# Reading a Nanobody Interface on a Putative Glutaredoxin, One Substitution at a Time

The target is putative glutaredoxin.1 from Candidatus Dojkabacteria; glutaredoxins are small proteins that carry out thiol-disulfide exchange. The sequence used here may be one domain of it.

Target sequence: MNVRDDITKITMYSTSWCGDCVRARMFFDRFKIDYIEVDIEEQPDAEMVMRQLSGGRRSVPTIHIEYKDNAPADLLIEPDFNELAKTFLL

The binder is a nanobody, a single antibody domain that meets its target mainly through three variable loops, CDR1, CDR2 and CDR3.

Starting binder sequence: QVQLQESGGGLVQPGGSLRLSCAASGSNFSSNFYGWYRQDPGKGRELVALIVSDGFIAYAGSVKGRFTISRDNAKNTVYLEMSSLKPEDTAVYYCNAITFSRRYGMQDFWGQGTQVTVSS

Predicted complex (target, then binder):
Amino acid sequence: MNVRDDITKITMYSTSWCGDCVRARMFFDRFKIDYIEVDIEEQPDAEMVMRQLSGGRRSVPTIHIEYKDNAPADLLIEPDFNELAKTFLL
Amino acid sequence: QVQLQESGGGLVQPGGSLRLSCAASGSNFSSNFYGWYRQDPGKGRELVALIVSDGFIAYAGSVKGRFTISRDNAKNTVYLEMSSLKPEDTAVYYCNAITFSRRYGMQDFWGQGTQVTVSS
Repeated sequence: MNVRDDITKITMYSTSWCGDCVRARMFFDRFKIDYIEVDIEEQPDAEMVMRQLSGGRRSVPTIHIEYKDNAPADLLIEPDFNELAKTFLL
Repeated sequence: QVQLQESGGGLVQPGGSLRLSCAASGSNFSSNFYGWYRQDPGKGRELVALIVSDGFIAYAGSVKGRFTISRDNAKNTVYLEMSSLKPEDTAVYYCNAITFSRRYGMQDFWGQGTQVTVSS
């Protein structure tokens, strides 16, 4: 699979009703990219964590990407298919 | 909805070059993702190269620097230019299109494949 090998953890903050979240799920499934999904309406404090990462925004999906060796994490806010491909595929 | 026809495969010596073509028919050529995959007998299809709708390109590490994917929107055609070919590149090469719709999300369409054989 042509996923970046320096990524250690992908967390998607989402809701069940979010159409843009469906787009991200389909992308991850198609390219067999493992991720953790956190529903901000179902888990305590999840919205707070998402907003801390995004500088206060309550936008779904928010995708947090952690890398090897304490490299700085990245954050995607409501990415489209082109942004997802550019971020995750080599 | 999308039909794909590959051409340009064949037998080539190590170090040689080939150009594969994929003629696409159907709507929305410029908004689709296109890719080349390859498959050894008894194995799954491996992504070789992908070109997305805004022009971003990704390559498998084993072909980077040797293969070039491109597309011509006017001719609805996707190309794979292969150089410095190795016996390990021997496979059936498939053109792939990925379409996007609200109802079905991502859908894959595949050509019938073209054989590339690298042998002395």

Every structure and every binding effect described below is computed, and none has been measured in a laboratory. Residues are numbered sequentially along each chain as shown, so the nanobody numbers do not follow an antibody scheme.

## The site on the target

The starting nanobody sits against two helical stretches of the target and the tail of its chain. One stretch offers Phe27 and Arg30, a greasy ring beside a positive charge. The other offers Phe81, Asn82, Ala85 and Lys86, which mix an aromatic ring, a polar amide, a small methyl group and a second positive charge. Leu89 and Leu90 add a hydrophobic edge at the chain's end. A binder here has to satisfy oily surface and charge side by side.

Each step below changes the working design, meaning the best design so far. A substitution is carried forward only if the calculation ranks the result above it.

## Step 1: Val52→Thr

Val52 lies in CDR2 of the binder, where it only grazes the target's Asn82 and Ala85. Threonine is close to valine in size but carries a hydroxyl group.

The substitution is favored by the calculation, and Thr52 enters the working design. In the model, Thr52 hydrogen-bonds to Asn82, and the binder's Leu50 now rests against Leu89. A likely reason is that a polar side chain suits the amide of Asn82 better than a purely greasy one.

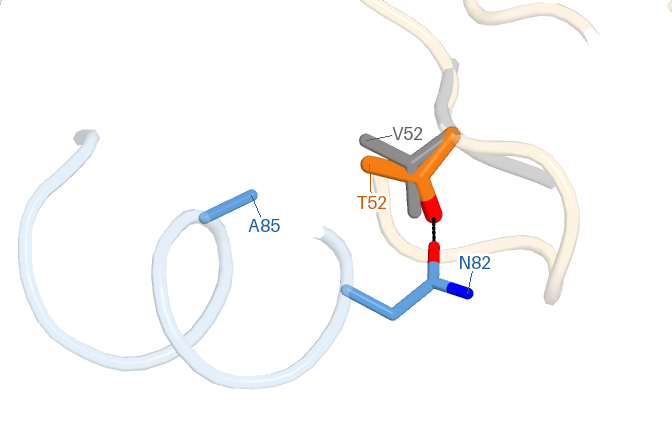
Val52→Thr in close-up, with the old side chain in gray, the new one in orange and the target's Asn82 and Ala85 in blue. Here and below, any dashes link polar atoms that lie close in one sampled model; the discussion ignores those that don't recur across predictions.

## Step 2: Asp108→Ile

Asp108, in CDR3, packs against the target's Arg30 and forms a salt bridge with it. Isoleucine is hydrophobic and uncharged.

This substitution is predicted to bind far worse, so the working design keeps Asp108. The calculation gives no trustworthy placement for the variant, which means no new contacts can be described. The probable cause is the lost negative charge, since isoleucine cannot pair with Arg30.

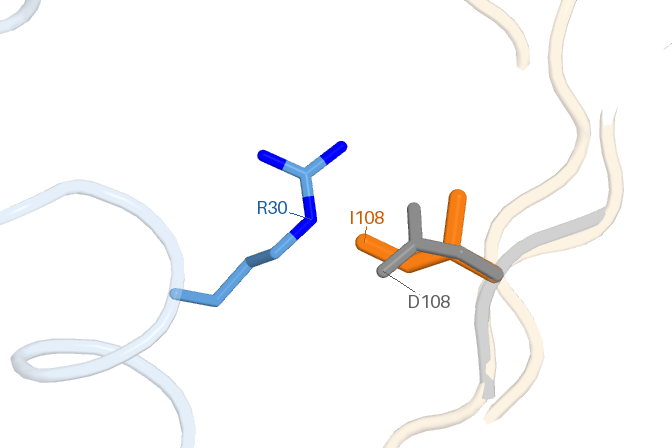
Asp108→Ile beside the target's Arg30, with the variant laid onto the earlier design's pose.

## Step 3: Met106→Leu

Met106, also in CDR3, packs against Met26, Phe27, Arg30 and Phe81 of the target. Leucine is hydrophobic too, but branched and slightly shorter.

The calculation sees no real difference, and methionine stays. Leu106 keeps its contacts with Met26, Arg30 and Phe81 and gives up the one with Phe27. One greasy side chain replaces another of similar size, which probably explains the even result.

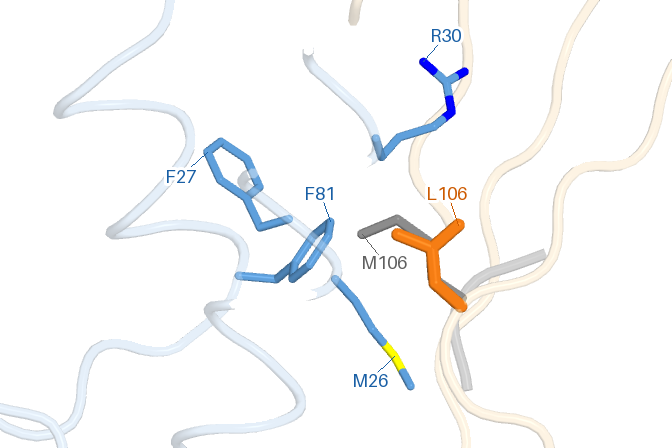
Met106→Leu in close-up, with the target's Met26, Phe27, Arg30 and Phe81.

## Step 4: Thr52→Asp, Ser53→Thr, Ile98→Thr

Three substitutions arrive together. In CDR2, Thr52 and Ser53 each hydrogen-bond to the target's Asn82. In CDR3, Ile98 packs against Phe31. The changes put a negative charge at 52, a bulkier hydroxyl residue at 53 and a polar residue at 98.

The combination is strongly disfavored by the calculation, and all three are dropped. No reliable arrangement emerges for any of the new side chains. With three contacts disturbed at once, the loss cannot be pinned on one of them.

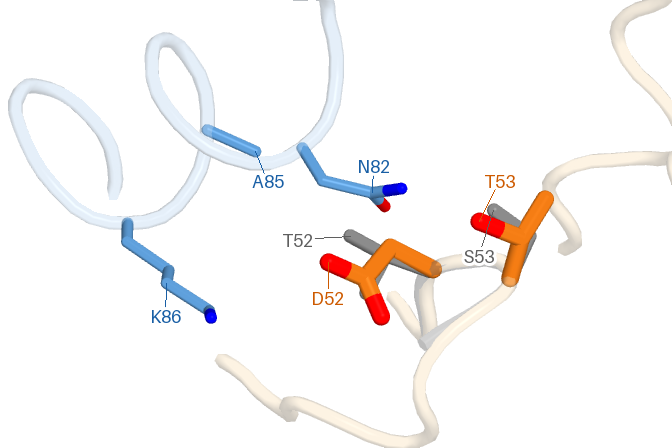
Thr52→Asp and Ser53→Thr near the target's Asn82, Ala85 and Lys86, with the variant laid onto the earlier design's pose.

## Step 5: Asp54→Leu

Asp54 of CDR2 packs against Asn82 and forms a salt bridge with Lys86 of the target. Leucine removes the charge and adds hydrophobic bulk.

Predicted binding is about the same, so Asp54 remains. Leu54 still packs against Asn82, and its backbone hydrogen-bonds to that residue. Nearby, the binder's Phe56 picks up Leu90. These contacts may offset the missing salt bridge, which would make this charge pair less critical than the one at Asp108.

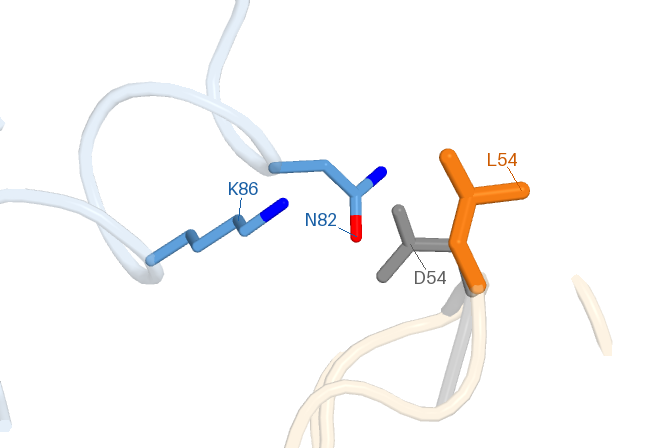
Asp54→Leu in close-up, with the target's Asn82 and Lys86.

## Step 6: Asn28→Ser

Asn28 is in CDR1 and makes no steady contact with the target. Serine is a smaller polar residue.

Neither side chain is preferred: the ranking hardly moves, and the working design is unchanged. Ser28 makes no steady contact either. A swap between two polar residues away from the interface gives the calculation little to respond to.

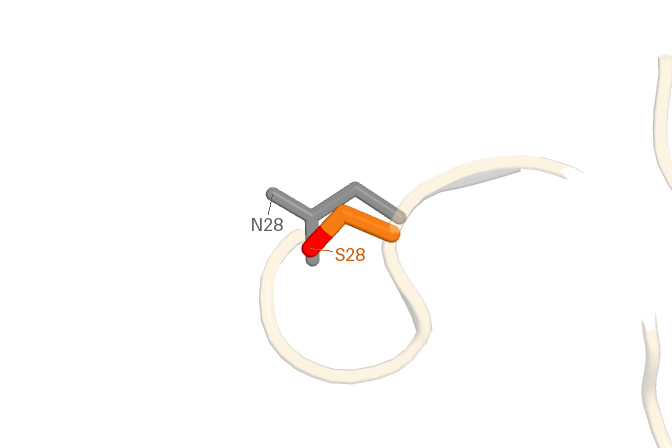
Asn28→Ser in close-up, with no target residue near enough to be drawn.

## Step 7: Phe33→Trp

Phe33, in CDR1, packs against the target's Phe81 and Asn82. Tryptophan is a larger aromatic residue, and its ring carries an NH group that can hydrogen-bond.

The tryptophan variant is predicted to bind better and becomes the working design. Trp33 reaches Phe27, Phe31, Phe81, Asn82 and Ala85, and it also hydrogen-bonds to Asn82. There is a price: Leu50 loses its contact with Leu89, and Thr52 loses its hydrogen bond to Asn82. The broader aromatic surface, set among three target phenylalanines, plausibly outweighs those losses.

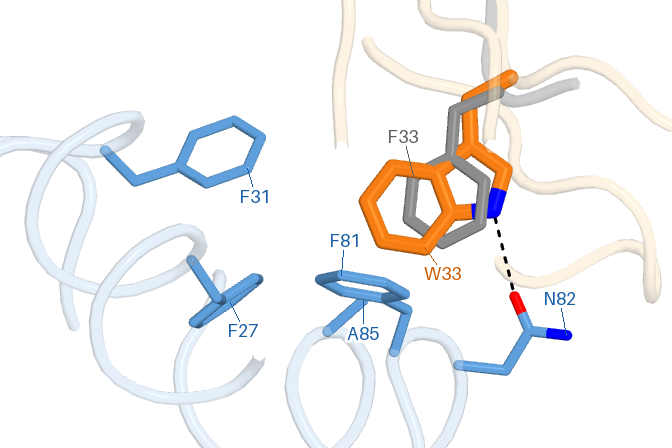
Phe33→Trp in close-up, with the target's Phe27, Phe31, Phe81, Asn82 and Ala85.

## Step 8: Trp33→Thr, Ser53→Leu, Asp108→Trp

This step replaces Trp33, with its broad aromatic contacts; Ser53, which hydrogen-bonds to Asn82; and Asp108, which is paired with Arg30. The newcomers are a small polar residue, a greasy one and a bulky aromatic.

The triple variant is predicted to bind far worse and is set aside. Its new side chains have no dependable placement. Losing the charge at 108 is a likely contributor, because Asp108→Ile was heavily disfavored by itself, but the shares of the other two stay unknown.

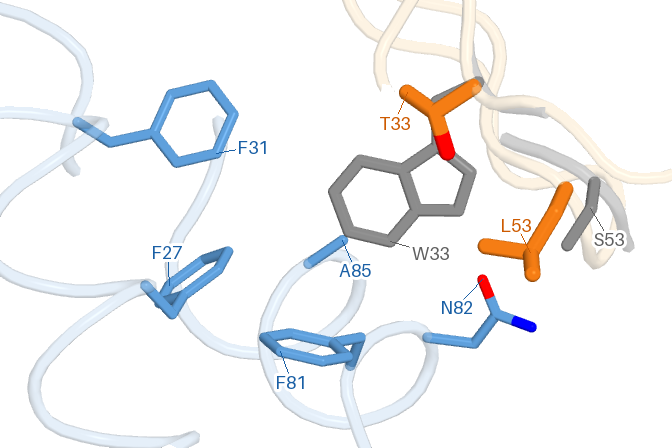
Trp33→Thr and Ser53→Leu near the target's Phe27, Phe31, Phe81, Asn82 and Ala85, with the variant laid onto the earlier design's pose.

## Step 9: Asp108→Asn

Asp108 is changed alone again, this time to its closest neutral relative. Asparagine has nearly the same size and remains polar, but it lacks the negative charge that pairs with the target's Arg30.

The calculation disfavors the substitution by a wide margin, and aspartate stays. Asn108 cannot be placed with confidence. Since size and polarity barely change, the charge itself appears to be what matters here.

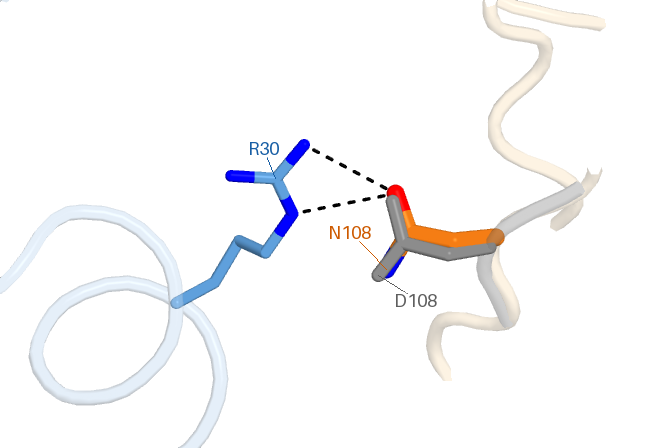
Asp108→Asn in close-up, with the target's Arg30.

## Step 10: Trp33→Phe, Asp54→Glu, Asp108→Ser

Trp33 returns to the phenylalanine of the starting design, giving up its wider aromatic contact and its hydrogen bond to Asn82. Asp54, which packs on Asn82 and pairs with Lys86, becomes the longer but still negative glutamate. Asp108, the partner of Arg30, becomes a small neutral serine.

Together they are predicted to bind far worse, and the working design stands. The model offers no firm contacts for the new residues. The missing charge at 108 again looks like a probable contributor, though this combination cannot separate the three effects.

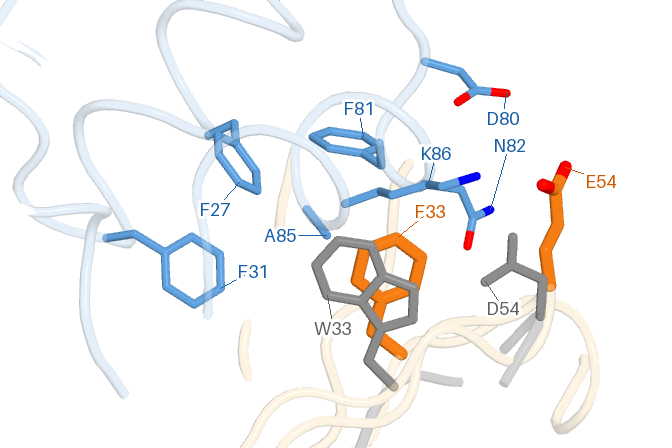
Trp33→Phe and Asp54→Glu in close-up, with the target's Phe27, Phe31, Asp80, Phe81, Asn82, Ala85 and Lys86.

## Step 11: Phe56→Val, Met106→Phe, Asp108→Trp

Phe56 of CDR2 packs on the target's Ala85, Lys86 and Leu89, and valine would shrink it. Met106 packs on Met26, Phe27, Arg30 and Phe81, and phenylalanine would make it aromatic. Asp108, salt-bridged to Arg30, would become tryptophan.

The calculation ranks this trio far below the working design, which is kept. No confident contacts can be read for the replacements. Loss of the negative charge at 108 fits the earlier single substitutions, while the effects at 56 and 106 remain unresolved.

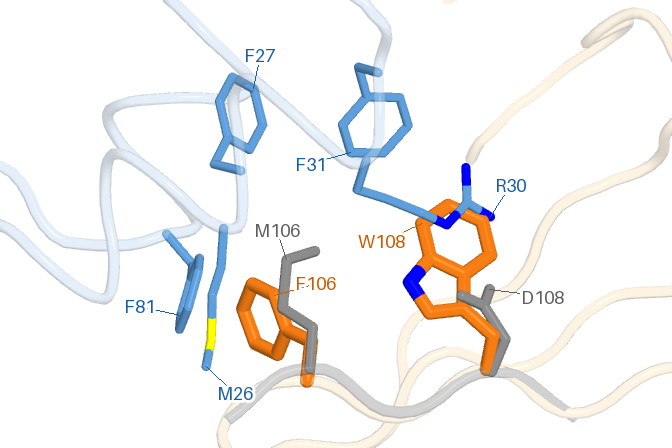
Met106→Phe and Asp108→Trp near the target's Met26, Phe27, Arg30, Phe31 and Phe81, with the variant laid onto the earlier design's pose.

## Step 12: Ala58→Ser

Ala58, at the edge of CDR2, packs against the target's Leu89. Serine is only slightly larger and adds a hydroxyl group.

The result is level with the working design, so alanine is retained. Ser58 hydrogen-bonds to the backbone of Leu90 in place of the packing on Leu89. A small polar contact seems to trade evenly for a small greasy one.

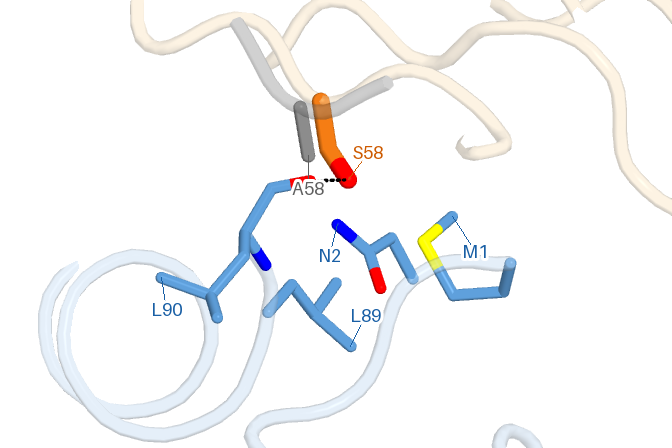
Ala58→Ser in close-up, with the target's Met1, Asn2, Leu89 and Leu90.

## Step 13: Arg103→Asp, Gly105→Tyr, Met106→Leu

All three positions are in CDR3. Arg103 has no steady contact with the target, Gly105 just brushes Met26, and Met106 packs on Met26, Phe27, Arg30 and Phe81. The substitutions reverse a charge, add a large aromatic side chain and repeat the leucine from Step 3.

The combination is favored by the calculation and becomes the working design. The backbone of Asp103 hydrogen-bonds to Arg23, and Tyr105 packs on Val22 and Met26. The unchanged Tyr104 now packs on Gly19 and Asp20, while Leu106 again loses only Phe27. Since Met106→Leu was neutral alone, the gain more likely comes from the other two changes, which are not separated here.

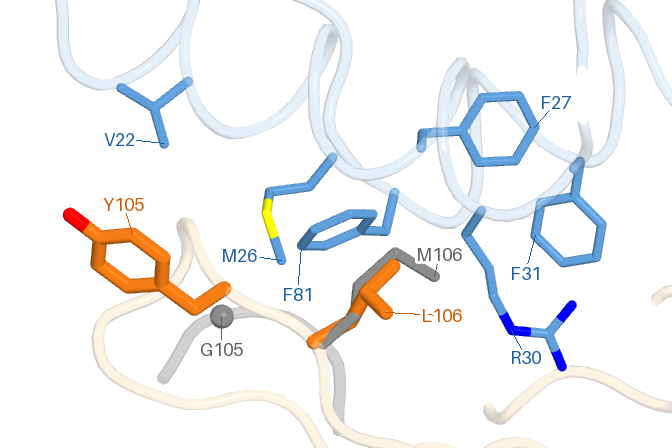
Gly105→Tyr and Met106→Leu in close-up, with the target's Val22, Met26, Phe27, Arg30, Phe31 and Phe81.

## Step 14: Ala58→Ser

The substitution from Step 12 is repeated in the new working design. Here Ala58 makes only slight contact with Leu89 and Leu90 of the target.

Once more the ranking is essentially unchanged, and alanine stays. Ser58 hydrogen-bonds to Asn2 and to the backbone of Leu90, while the binder's Leu50 loses its packing on Phe31. The polar gains may simply be cancelled by that hydrophobic loss.

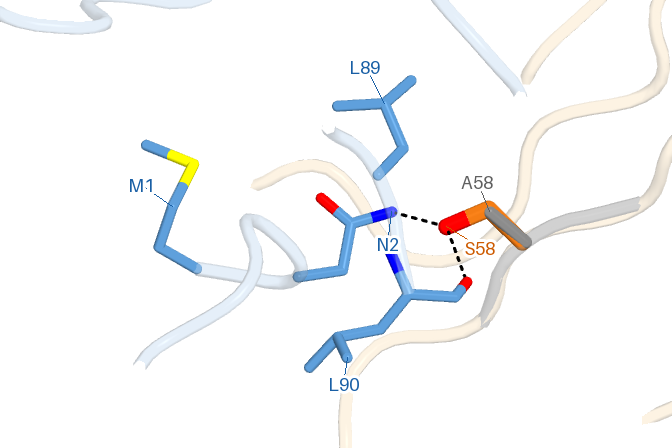
Ala58→Ser in the newer working design, with the target's Met1, Asn2, Leu89 and Leu90.

## Step 15: Asp54→Ser, Ala58→Ser, Tyr105→Gly

Asp54 packs on Asn82 and pairs with Lys86, Ala58 lightly touches Leu89 and Leu90, and Tyr105 packs on Val22 and Met26. Serine replaces the first two, and glycine strips the side chain from the third.

Predicted binding falls sharply, and none of the three is carried forward. Ser54 keeps Asn82 through packing and a hydrogen bond but loses the salt bridge to Lys86. Ser58 hydrogen-bonds to the backbone of Leu90. Gly105 hardly meets Met26, and the contacts of Asp103 with Arg23 and of Tyr104 with Asp20 disappear. Losing the aromatic side chain at 105 is the leading suspect, since Ala58→Ser was neutral alone, but Asp54→Ser may also contribute.

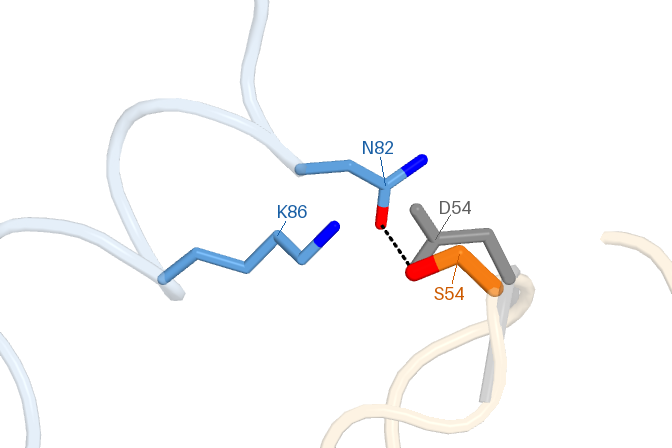
Asp54→Ser in close-up, with the target's Asn82 and Lys86.

## Step 16: Trp33→Arg

Trp33 packs on Phe27, Phe31, Phe81, Asn82 and Ala85 and hydrogen-bonds to Asn82. Arginine is also long and can hydrogen-bond, but it is positively charged and not aromatic.

The change is strongly disfavored by the calculation, and tryptophan remains. Arg33 has no pose worth interpreting. A charged side chain is probably a poor match for neighbors that are mostly hydrophobic.

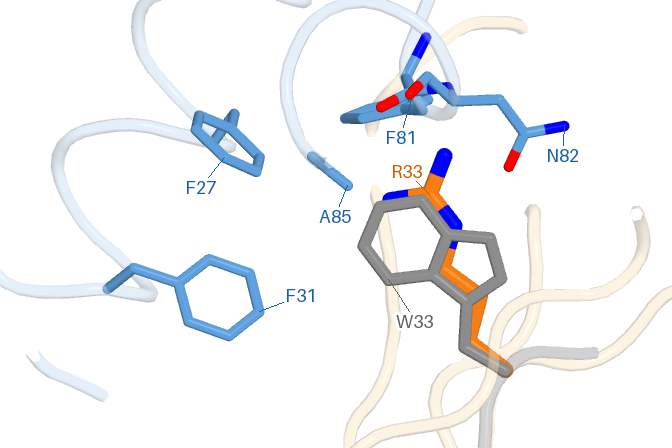
Trp33→Arg near the target's Phe27, Phe31, Phe81, Asn82 and Ala85, with the variant laid onto the earlier design's pose.

## Step 17: Phe56→Pro, Tyr105→Asn, Asp108→Ala

Phe56 packs on Ala85 and Lys86, Tyr105 on Val22 and Met26, and Asp108 is salt-bridged to Arg30. Proline, asparagine and alanine remove two aromatic rings and one negative charge.

This variant is predicted to bind far worse, leaving the working design intact. The replacements cannot be positioned reliably. Asp108→Ala removes a charge whose loss was costly in both single tests, so it probably contributes; the other two remain entangled with it.

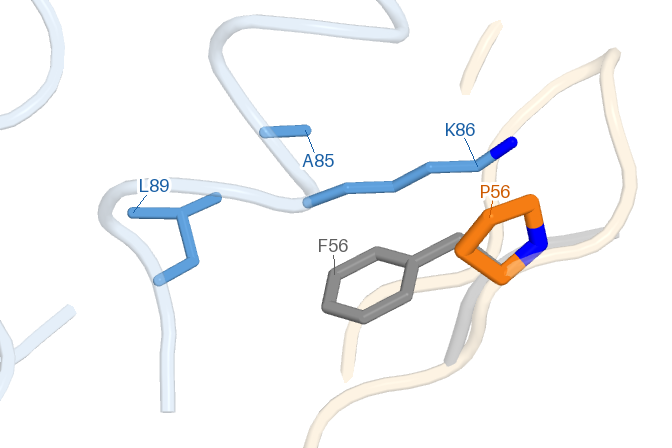
Phe56→Pro near the target's Ala85, Lys86 and Leu89, with the variant laid onto the earlier design's pose.

## Step 18: Phe100→Gly

Phe100, in CDR3, packs on the target's Phe81. Glycine has no side chain to put in its place.

The calculation heavily disfavors this single substitution, and Phe100 is kept. Gly100 makes no steady contact with the target, and Tyr105 also loses its packing on Val22. The missing aromatic contact with Phe81 is the simplest explanation, although glycine's extra flexibility could matter too.

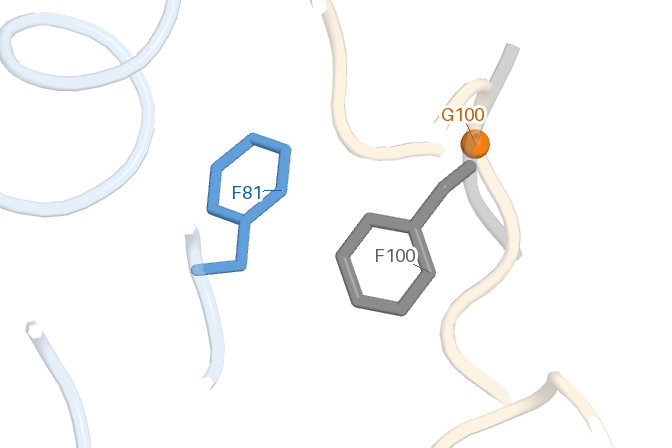
Phe100→Gly in close-up, with the target's Phe81.

## Step 19: Trp33→Tyr, Phe56→Lys, Tyr104→Phe

Trp33 holds its broad contact with the phenylalanines, Asn82 and Ala85. Phe56 packs on Ala85 and Lys86, and Tyr104 packs on Gly19 and Asp20. The substitutions bring in a smaller aromatic, a positive charge and a ring without its hydroxyl.

The set is predicted to bind far worse and is not adopted. None of the new side chains has a confident placement. Lys56 would bring a positive charge close to the target's Lys86, a possible source of trouble, but no single substitution tests it.

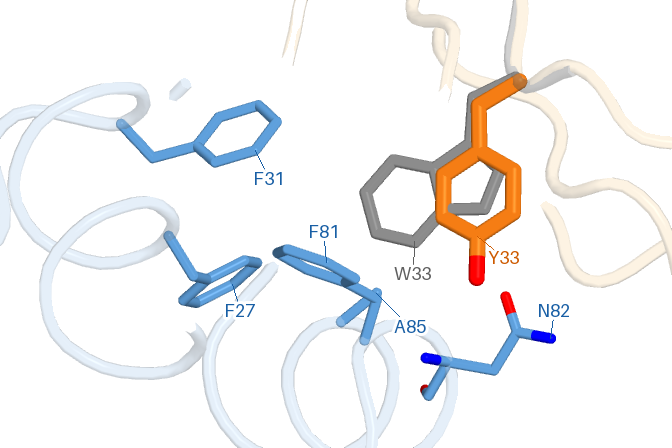
Trp33→Tyr near the target's Phe27, Phe31, Phe81, Asn82 and Ala85, with the variant laid onto the earlier design's pose.

## The final design

The best design overall is the one reached at Step 13. It differs from the start by Phe33→Trp, Val52→Thr, Arg103→Asp, Gly105→Tyr and Met106→Leu, and it is predicted to bind far better than the starting nanobody.

Final binder sequence: QVQLQESGGGLVQPGGSLRLSCAASGSNFSSNWYGWYRQDPGKGRELVALITSDGFIAYAGSVKGRFTISRDNAKNTVYLEMSSLKPEDTAVYYCNAITFSRDYYLQDFWGQGTQVTVSS

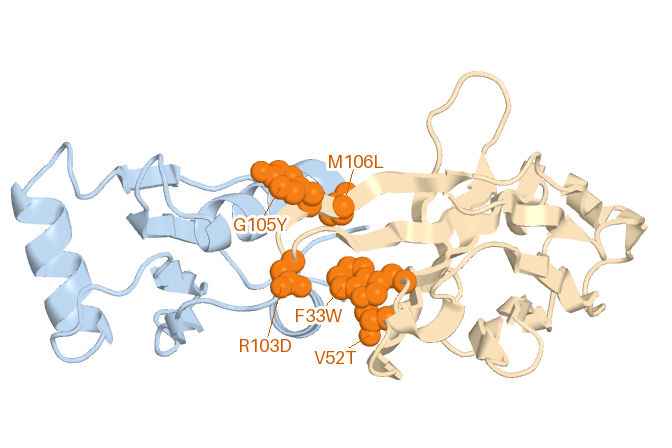
The whole final complex, with the target in pale blue, the binder in pale orange and the side chains that differ from the start as orange spheres.

## What this target wants from a binder

The predictions favor a negative charge facing the target's Arg30. Asp108 supplies it, and both neutral single replacements, one greasy and one polar, are heavily disfavored. Every combination that removes this charge fares badly too. Tyr37 and Asn96 also hydrogen-bond to Arg30 in the final model, but neither was varied.

Around Phe27, Phe31 and Phe81, the predictions favor aromatic side chains. At position 33, tryptophan ranks above phenylalanine and arginine is strongly disfavored; threonine and tyrosine appear only in losing combinations. At position 100, phenylalanine is far better than glycine, the only alternative tried. Position 106 accepts methionine or leucine about equally, while phenylalanine there was never tested alone.

Along Gly19, Asp20, Val22 and Met26, aromatic residues at 104 and 105 look useful. The support is less direct, because Tyr105 arrived with other changes and was removed only alongside others.

Facing Asn82, small hydroxyl residues fit well. Thr52 ranks above valine, although its hydrogen bond is absent from the final model, and Ser53 keeps one throughout. Asp54 pairs with Lys86, yet leucine did equally well there in an earlier working design. Phe56 covers Ala85 and Lys86, but its importance is not isolated. Position 58 accepts alanine or serine, and position 28 lies outside the contact area.

The main things to avoid are a neutral residue at 108, a positive charge at 33 and the loss of the aromatic side chain at 100. Stripping position 105 back to glycine also looks risky, with less certainty.